The surface covered by the binder was largely helical, with a hydrophobic patch beside a run of polar and acidic side chains, and with charged loop residues at its edges. It belonged to a flavodoxin-like domain-containing protein from the Microgenomates group, and the binder was a nanobody (VHH). All structures were computed, and each outcome reflects a prediction about the interface, not a measured affinity.

Target sequence: MNILIVYATNSGGTQIASQSIQEVLTGKTHTVVVKQAAQTSPPELGQYDLVILGSPSWDYEGQEGLPHADFIDLIKKCQGTTFEGKKFAVFGLGDSSYTHFCGAVNHLEEFVTSVKGTKSGESLKIDGFYFNQEKNTELIRSWTEGLSQTLV

Starting nanobody sequence: QVQLQESGGGLVMTGGSLRLSCAVSGRTSSLRHMAWFRQAPGKEREFVSGMFLALELTYSADSVKDRFTISRDKTKNTVYLQMNSLKPEDTAVYYCAARTSFSGNDVETTSAYDYWGQGTQVTVSS

Here is the predicted structure of the unmutated complex.
């Protein structure tokens, strides 16, 4: 399958997670492209068999965490567009010490619904990416293998 | 502790337009989604159009997506449904609904919504 991973990152963690996801999927014979949200156009989201969306989140003012600003910009550019039946998967990085742990994941799920996309599997929420590196590496690989099995 | 009150219903000719309003009051800061549902006589309540409030992303049933538009005025705590090109099959009681769930799934399911208005009647005549 042709797979697009779209990520945004502040400190590189989401980029590293995207590369780990790409490695697993490429090992399952998928063709995988990884792009930053700032360099992704709305039509590109319709050109792949699966689109994987990944963003860090940050709580502020007691509200849910928002996606990275580059993802918010991409989402706004998609207003009025639908990707009916298009398969999406969602992951995000966060810190469970915050009130709305990985809130960006929830907003990316809202985006998938708003464009009439279909979620493939459960979304992945990664806690403390750098502090739990061995655990998170295994979590990412296991999640990605499960995601690959939902692709026929 | 959230209250929803619809207004703007009435009788309109086929091809006409109406704008429904849903005034929101109470502890509104926890709300995540708002939606319009409708119920025609003898039918189940069905989804019409909804909005994810944080980024104002919208989602509409296919039967109305070209004719109905959901919008929001944050300063008035009000959500609107602009209904254009009305048909007799649009005759129904229209309900405003709101939920606090942080899930982007199941937005068309009545059981997913925590708060409901009393409804406003829309009647479209030939």

Residues were numbered sequentially along each chain, without an antibody numbering scheme. Each mutant was made from, and compared with, the best design so far, called the template.

## Mutant 1

Ala54Phe and Leu55Thr in CDR2 were combined with Phe102Ala in CDR3. Ala54 had grazed target Glu64 and His107, and Leu55 had lightly touched target Ile72, Ile75 and Gln79. Phe102 had rested against target Gly103, Asn106 and His107, with a backbone hydrogen bond to Asn106.

Computed binding went down sharply. Phe54 lay against target Gln63, Leu66 and His107, Thr55 only brushed His107 and Glu110, and Ala102 kept contact with Asn106 alone. The new ring may not have compensated for two lost hydrophobic side chains, although no change was isolated.

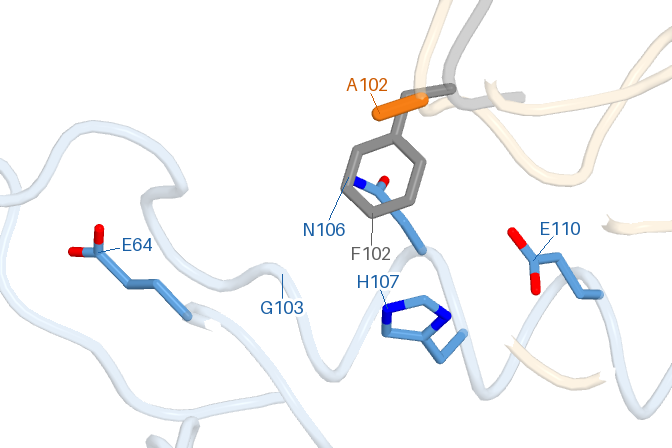
Phe102Ala near target Gly103, Asn106 and His107, with the old side chain in gray, the new one in orange and target residues in blue. Only one of the repeated predictions is pictured each time, with dashes for its possible hydrogen bonds; the text goes by what most predictions agree on, which may be fewer bonds.

## Mutant 2

Leu55Ile altered only the branching of the side chain that skimmed target Ile72, Ile75 and Gln79.

The mutant was predicted to bind worse. Ile55 settled against target Ile75 and binder Thr58 gained a hydrogen bond to target Gln79, while binder Phe102 lost its backbone bond to target Asn106. These contacts did not clearly explain the decline, though branching nearer the backbone may have suited the loop less well.

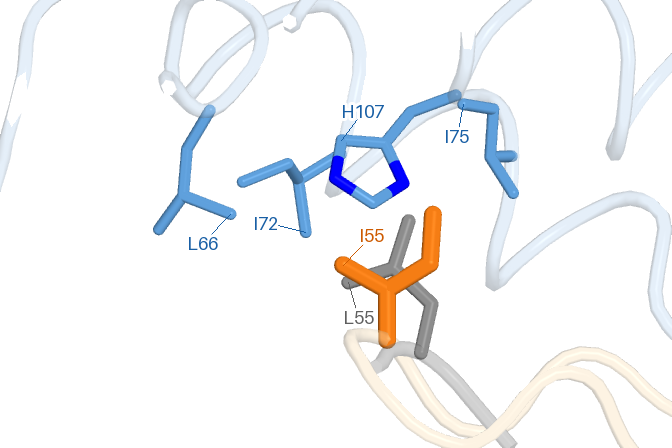
Leu55Ile with target Leu66, Ile72, Ile75 and His107.

## Mutant 3

Arg32Ser, Tyr59Asp and Phe102Leu spanned all three CDRs. Arg32 had formed a salt bridge with target Glu64 and a hydrogen bond with His100. Tyr59 had leaned on target Thr113, and Phe102 on Gly103, Asn106 and His107.

The combination was predicted to be strongly deleterious, and the nanobody could not be placed reliably on the target. Removing a salt bridge and two aromatic contacts together probably left too little support, but the individual effects could not be separated.

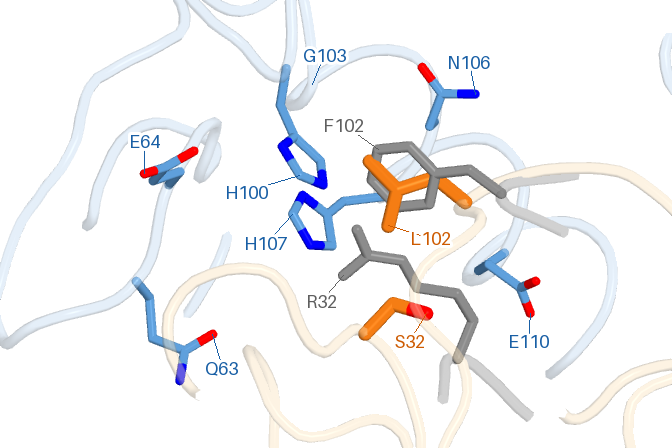
Phe102Leu and Arg32Ser with target Glu64, His100, Gly103, Asn106 and His107.

## Mutant 4

Glu108Tyr replaced a CDR3 residue that had no persistent contact with the target.

The change was predicted to be neutral and was not kept. Tyr108 just reached target Thr113, and binder Arg32 gained packing against target His100. A ring at this peripheral position probably buried too little surface to matter.

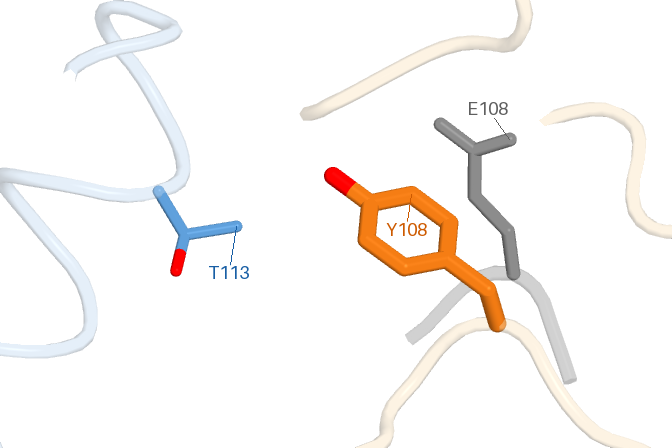
Glu108Tyr beside target Thr113.

## Mutant 5

His33Gly removed a CDR1 side chain that had hydrogen-bonded to target Glu110.

Computed binding stayed about level, and the template was retained. Gly33 made no lasting contact, and the backbone bond from binder Phe102 to target Asn106 also disappeared. Neither bond appeared essential, perhaps because water can satisfy exposed polar groups about equally well.

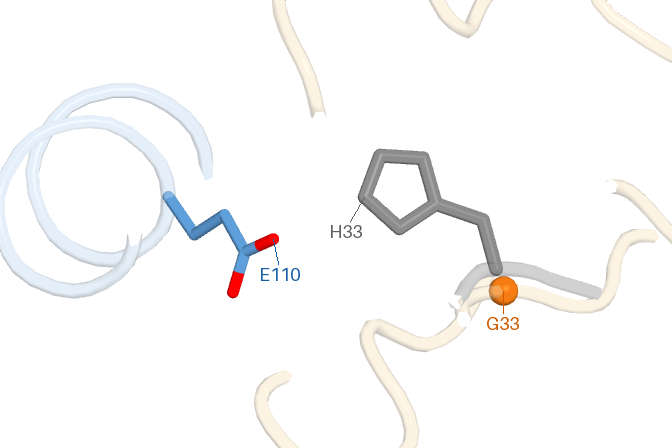
His33Gly beside target Glu110.

## Mutant 6

In CDR2, Tyr59Gln exchanged the ring lying against target Thr113 for a flexible amide.

This mutant was predicted to bind about as well as the template and was not carried forward. Gln59 packed against target Ser114 and hydrogen-bonded to it, and binder Asn105 gained a hydrogen bond to target Thr113. Binder Phe102 gave up its packing and bond with target Asn106 for contact with target Glu109. The gains and losses plausibly cancelled.

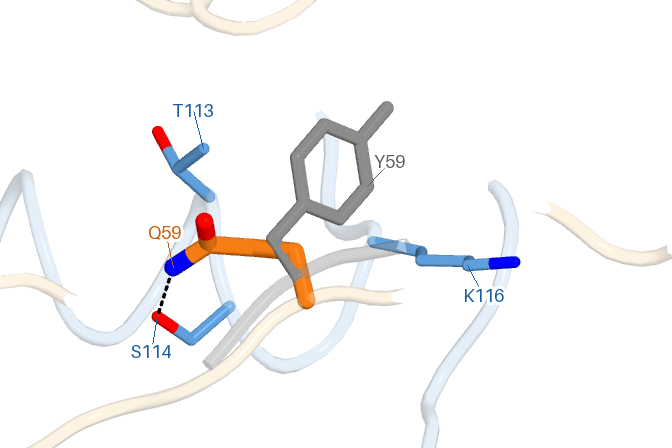
Tyr59Gln with target Thr113, Ser114 and Lys116.

## Mutant 7

Phe52Tyr added a hydroxyl to the CDR2 ring that sat against target Glu110 and Thr113.

The change was predicted to be deleterious. Tyr52 kept the contact with Glu110 but not with Thr113, and binder Phe102 lost its backbone bond to target Asn106. A hydroxyl needs room and a polar partner, and accommodating it may have tilted the ring away from the helix.

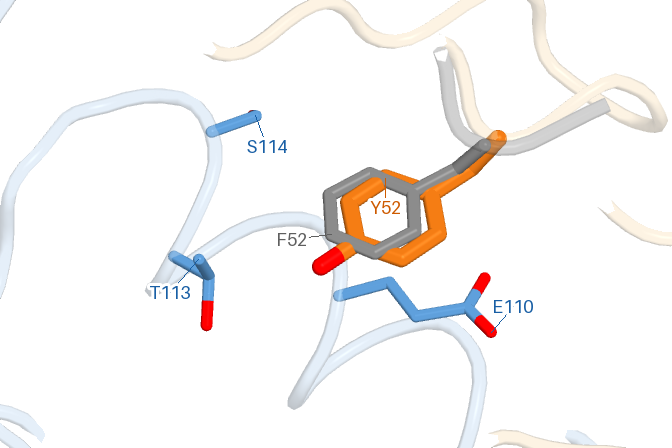
Phe52Tyr with target Glu110, Thr113 and Ser114.

## Mutant 8

Gly104Thr introduced a side chain at a CDR3 position whose backbone had hydrogen-bonded to target Thr113.

Computed binding went up, and this mutant became the template. Thr104 nestled against target Glu109 and Glu110, although the bond to Thr113 was lost, as was that between binder Phe102 and target Asn106. Threonine probably covered helix surface that glycine could not, including the nonpolar stems of the glutamates, and it may also have stiffened the loop.

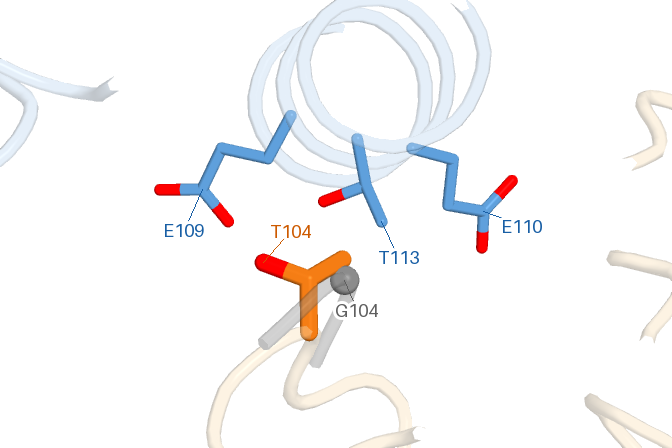
Gly104Thr with target Glu109, Glu110 and Thr113.

## Mutant 9

Phe52Tyr, Thr58Ser and Tyr59Asn were made together in CDR2. In the new template, Phe52 lay against target Glu110 and Thr113, whereas Thr58 only skirted target Ser114 and Tyr59 made glancing contact with Thr113 and Ser114.

Predicted binding was far worse, and no dependable binding arrangement emerged. Phe52Tyr had been unfavorable alone and probably contributed. Shortening the other two side chains may have unsettled CDR2 further, but there were no reliable contacts to confirm this.

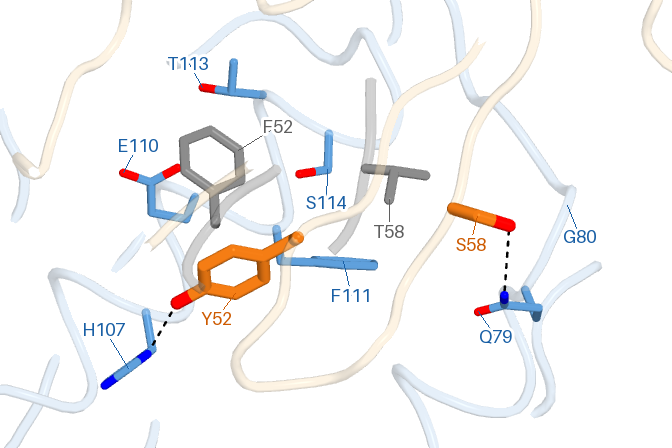
Phe52Tyr and Thr58Ser with target Gln79, Glu110, Thr113 and Ser114.

## Mutant 10

Phe102Lys put a flexible, positively charged side chain in place of the CDR3 ring, which in this template contacted target His100 and Asn106.

The predicted effect was neutral, so the template stood. Lys102 lay along target Asn106 and made a backbone hydrogen bond to it, while binder His33 lost its bond to target Glu110. The methylene chain of lysine apparently supplied enough packing to stand in for the ring.

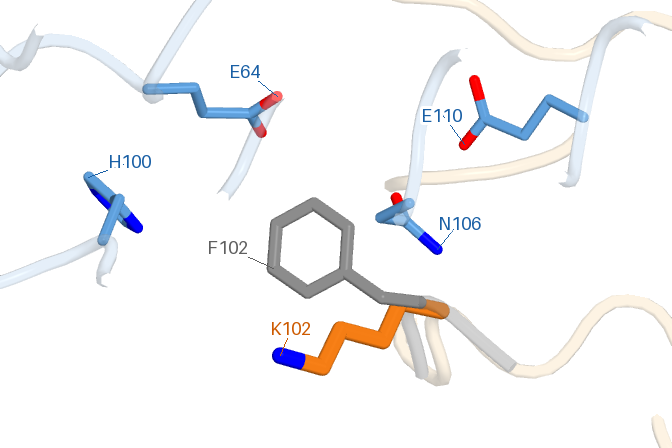
Phe102Lys with target Glu64, His100, Asn106 and Glu110.

## Mutant 11

Phe102Lys was joined by Asn105Thr and Glu108Tyr in CDR3. Of the old residues, only Phe102 had consistently touched the target, at His100 and Asn106.

Computed binding hardly moved, and the changes were not adopted. Lys102 contacted target Asn106, Thr105 stayed clear of the target, and Tyr108 brushed target Thr113. In the binder framework, Ser60 lost a backbone hydrogen bond to target Lys116, and Lys65 came near that same positive residue. These shifts were apparently minor or offset one another.

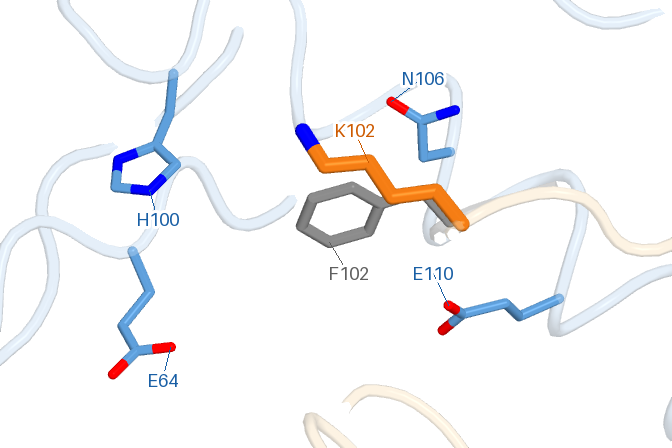
Phe102Lys in mutant 11, with target His100 and Asn106.

## Mutant 12

Phe102Lys and Asn105Thr were combined with Thr109Glu, also in CDR3. Phe102 had rested on target His100 and Asn106, while binder Asn105 and Thr109 had no regular partners on the target.

The set was predicted to be beneficial, and all three changes entered the template. Lys102 packed against target Asn106 and bonded to it through the backbone, but binder Thr105 and Glu109 made no stable target contact. Binder Arg32 gained a hydrogen bond to target Asn106, binder Thr104 gained a backbone bond to target Thr113, and binder His33 lost its bond to target Glu110.

Comparison with the two preceding mutants pointed toward Thr109Glu, perhaps acting through loop shape. It was never tested alone, however, so the gain could be assigned only to the combination.

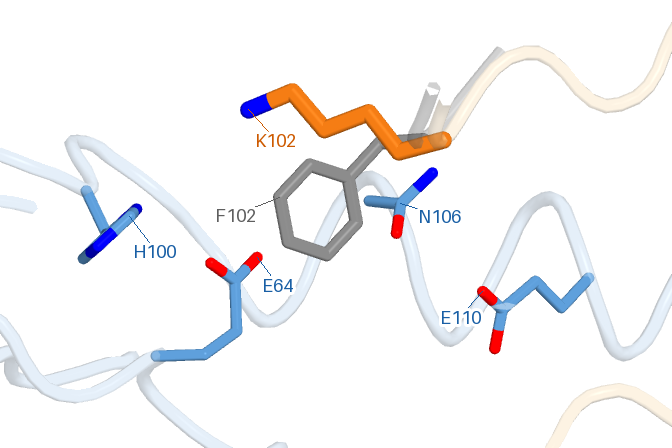
Phe102Lys in mutant 12, with target Glu64, His100, Asn106 and Glu110.

## Mutant 13

Thr110Val swapped a hydroxyl for a methyl group at a binder CDR3 position with no sustained target contact.

The mutant was predicted to bind much like the template and was set aside. Val110 likewise stayed out of the interface, which probably explained why a side chain of similar shape made little difference.

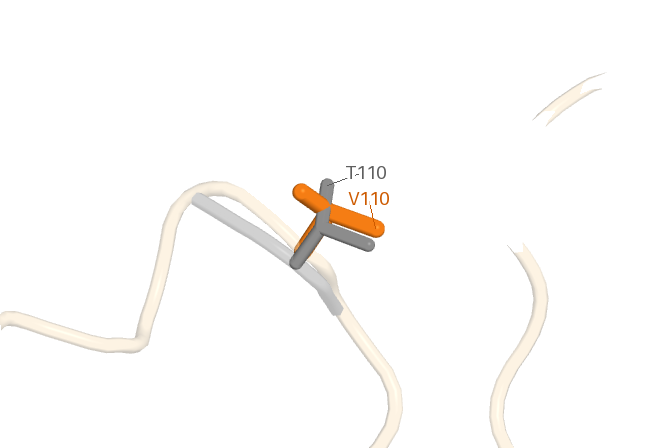
Thr110Val, with no target residue near enough to be drawn.

## Mutant 14

Arg32Leu, Leu55Ile and Lys102Ala were introduced together. Arg32 had made a salt bridge to target Glu64 and a hydrogen bond to Asn106, and Leu55 had packed against target Ile72. Lys102 had engaged target Asn106 through packing and a backbone bond.

A large drop in computed binding followed. Leu32 made no enduring contact, and Ala102 retained only the backbone bond. Ile55 contacted target Ile75 instead of Ile72 and formed a backbone hydrogen bond with target Lys76. Losing the arginine contacts and the lysine packing plausibly compounded the penalty seen earlier for Leu55Ile, though their shares were unresolved.

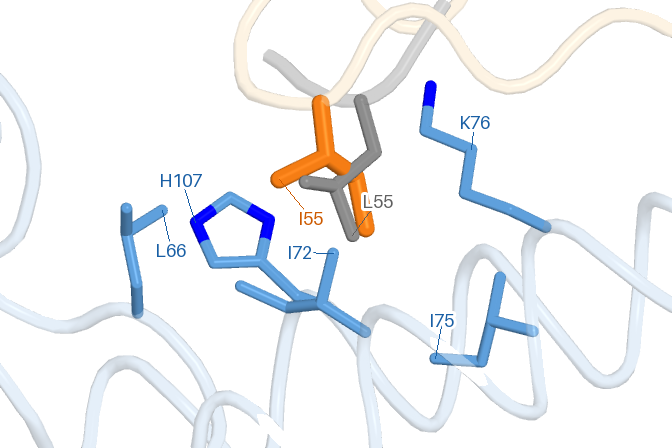
Leu55Ile with target Ile72, Ile75 and Lys76.

## Mutant 15

Leu55Asn placed a polar side chain of similar size where leucine had met target Ile72.

This mutant was predicted to bind far worse. Asn55 hydrogen-bonded to target His107 and Glu110, leaving Ile72 behind. Binder Leu57 lost its packing against target Glu110, and binder Arg32 lost its bond to target Asn106. The new hydrogen bonds probably could not repay the loss of hydrophobic contact and the cost of stripping water from an amide.

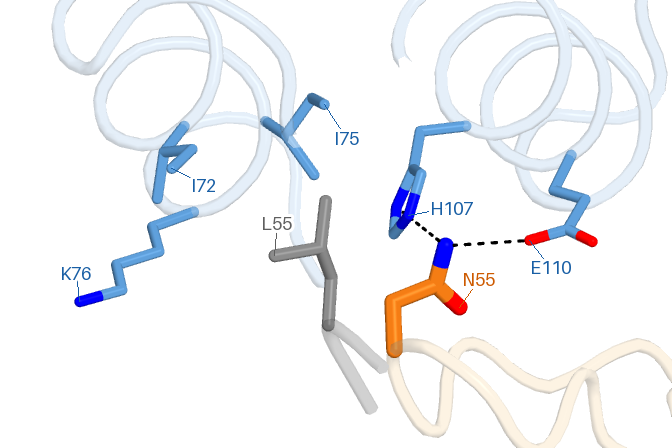
Leu55Asn with target Ile72, Ile75, His107 and Glu110.

## Mutant 16

Phe52Asp replaced the ring covering target Glu110 and Thr113 with a short acidic side chain.

The change was predicted to be severely deleterious, leaving no trustworthy placement of the nanobody. Aspartate would offer little packing surface and put a negative charge near target Glu110, and either effect could have contributed.

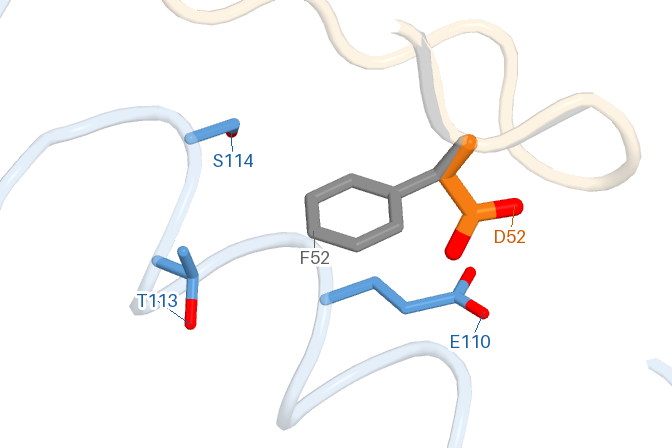
Phe52Asp laid onto the template's pose, with target Glu110, Thr113 and Ser114.

## Final design and target preferences

The best design was mutant 12, which carried Phe102Lys, Gly104Thr, Asn105Thr and Thr109Glu. It was predicted to bind far better than the starting nanobody, and its interface was modelled with confidence.

Final nanobody sequence: QVQLQESGGGLVMTGGSLRLSCAVSGRTSSLRHMAWFRQAPGKEREFVSGMFLALELTYSADSVKDRFTISRDKTKNTVYLQMNSLKPEDTAVYYCAARTSKSTTDVEETSAYDYWGQGTQVTVSS

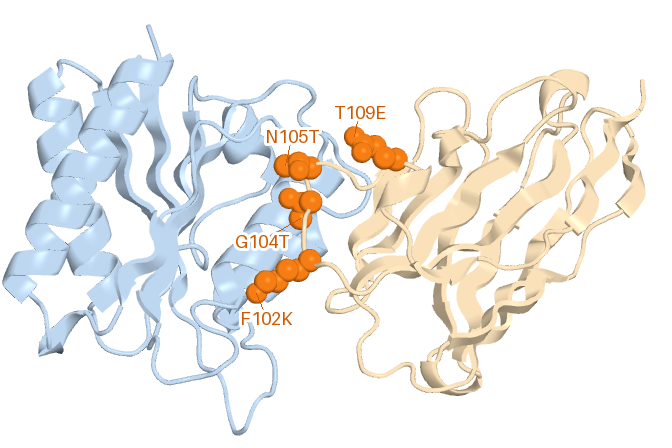
The final complex, with the target in pale blue, the binder in pale orange and the side chains that differ from the start as orange spheres.

The predictions favored a hydrophobic CDR2, with binder Phe52 against target Glu110 and Thr113, and binder Leu55 against target Ile72. Binder Leu57, which was never varied, covered target Ile75, Glu110 and Phe111. In CDR3, they favored threonine over glycine at position 104, facing target Glu109 and Glu110, and accepted either phenylalanine or lysine at position 102, against target Asn106.

Polar contacts flanked this packing. Binder Arg32 engaged target Glu64 and Asn106, while framework Ser60 and Asp62 held target Lys116, even though Asp62 also lay near the like-charged target Glu84. None of these three binder residues was tested alone. Binder positions 33, 59, 108 and 110 each tolerated the single change tried.

The predictions disfavored combinations that removed binder Arg32 or put alanine or leucine at position 102. Most directly, they argued against tyrosine or aspartate at position 52 and isoleucine or asparagine at position 55, where well-fitted nonpolar side chains appeared to matter more than added hydrogen bonds.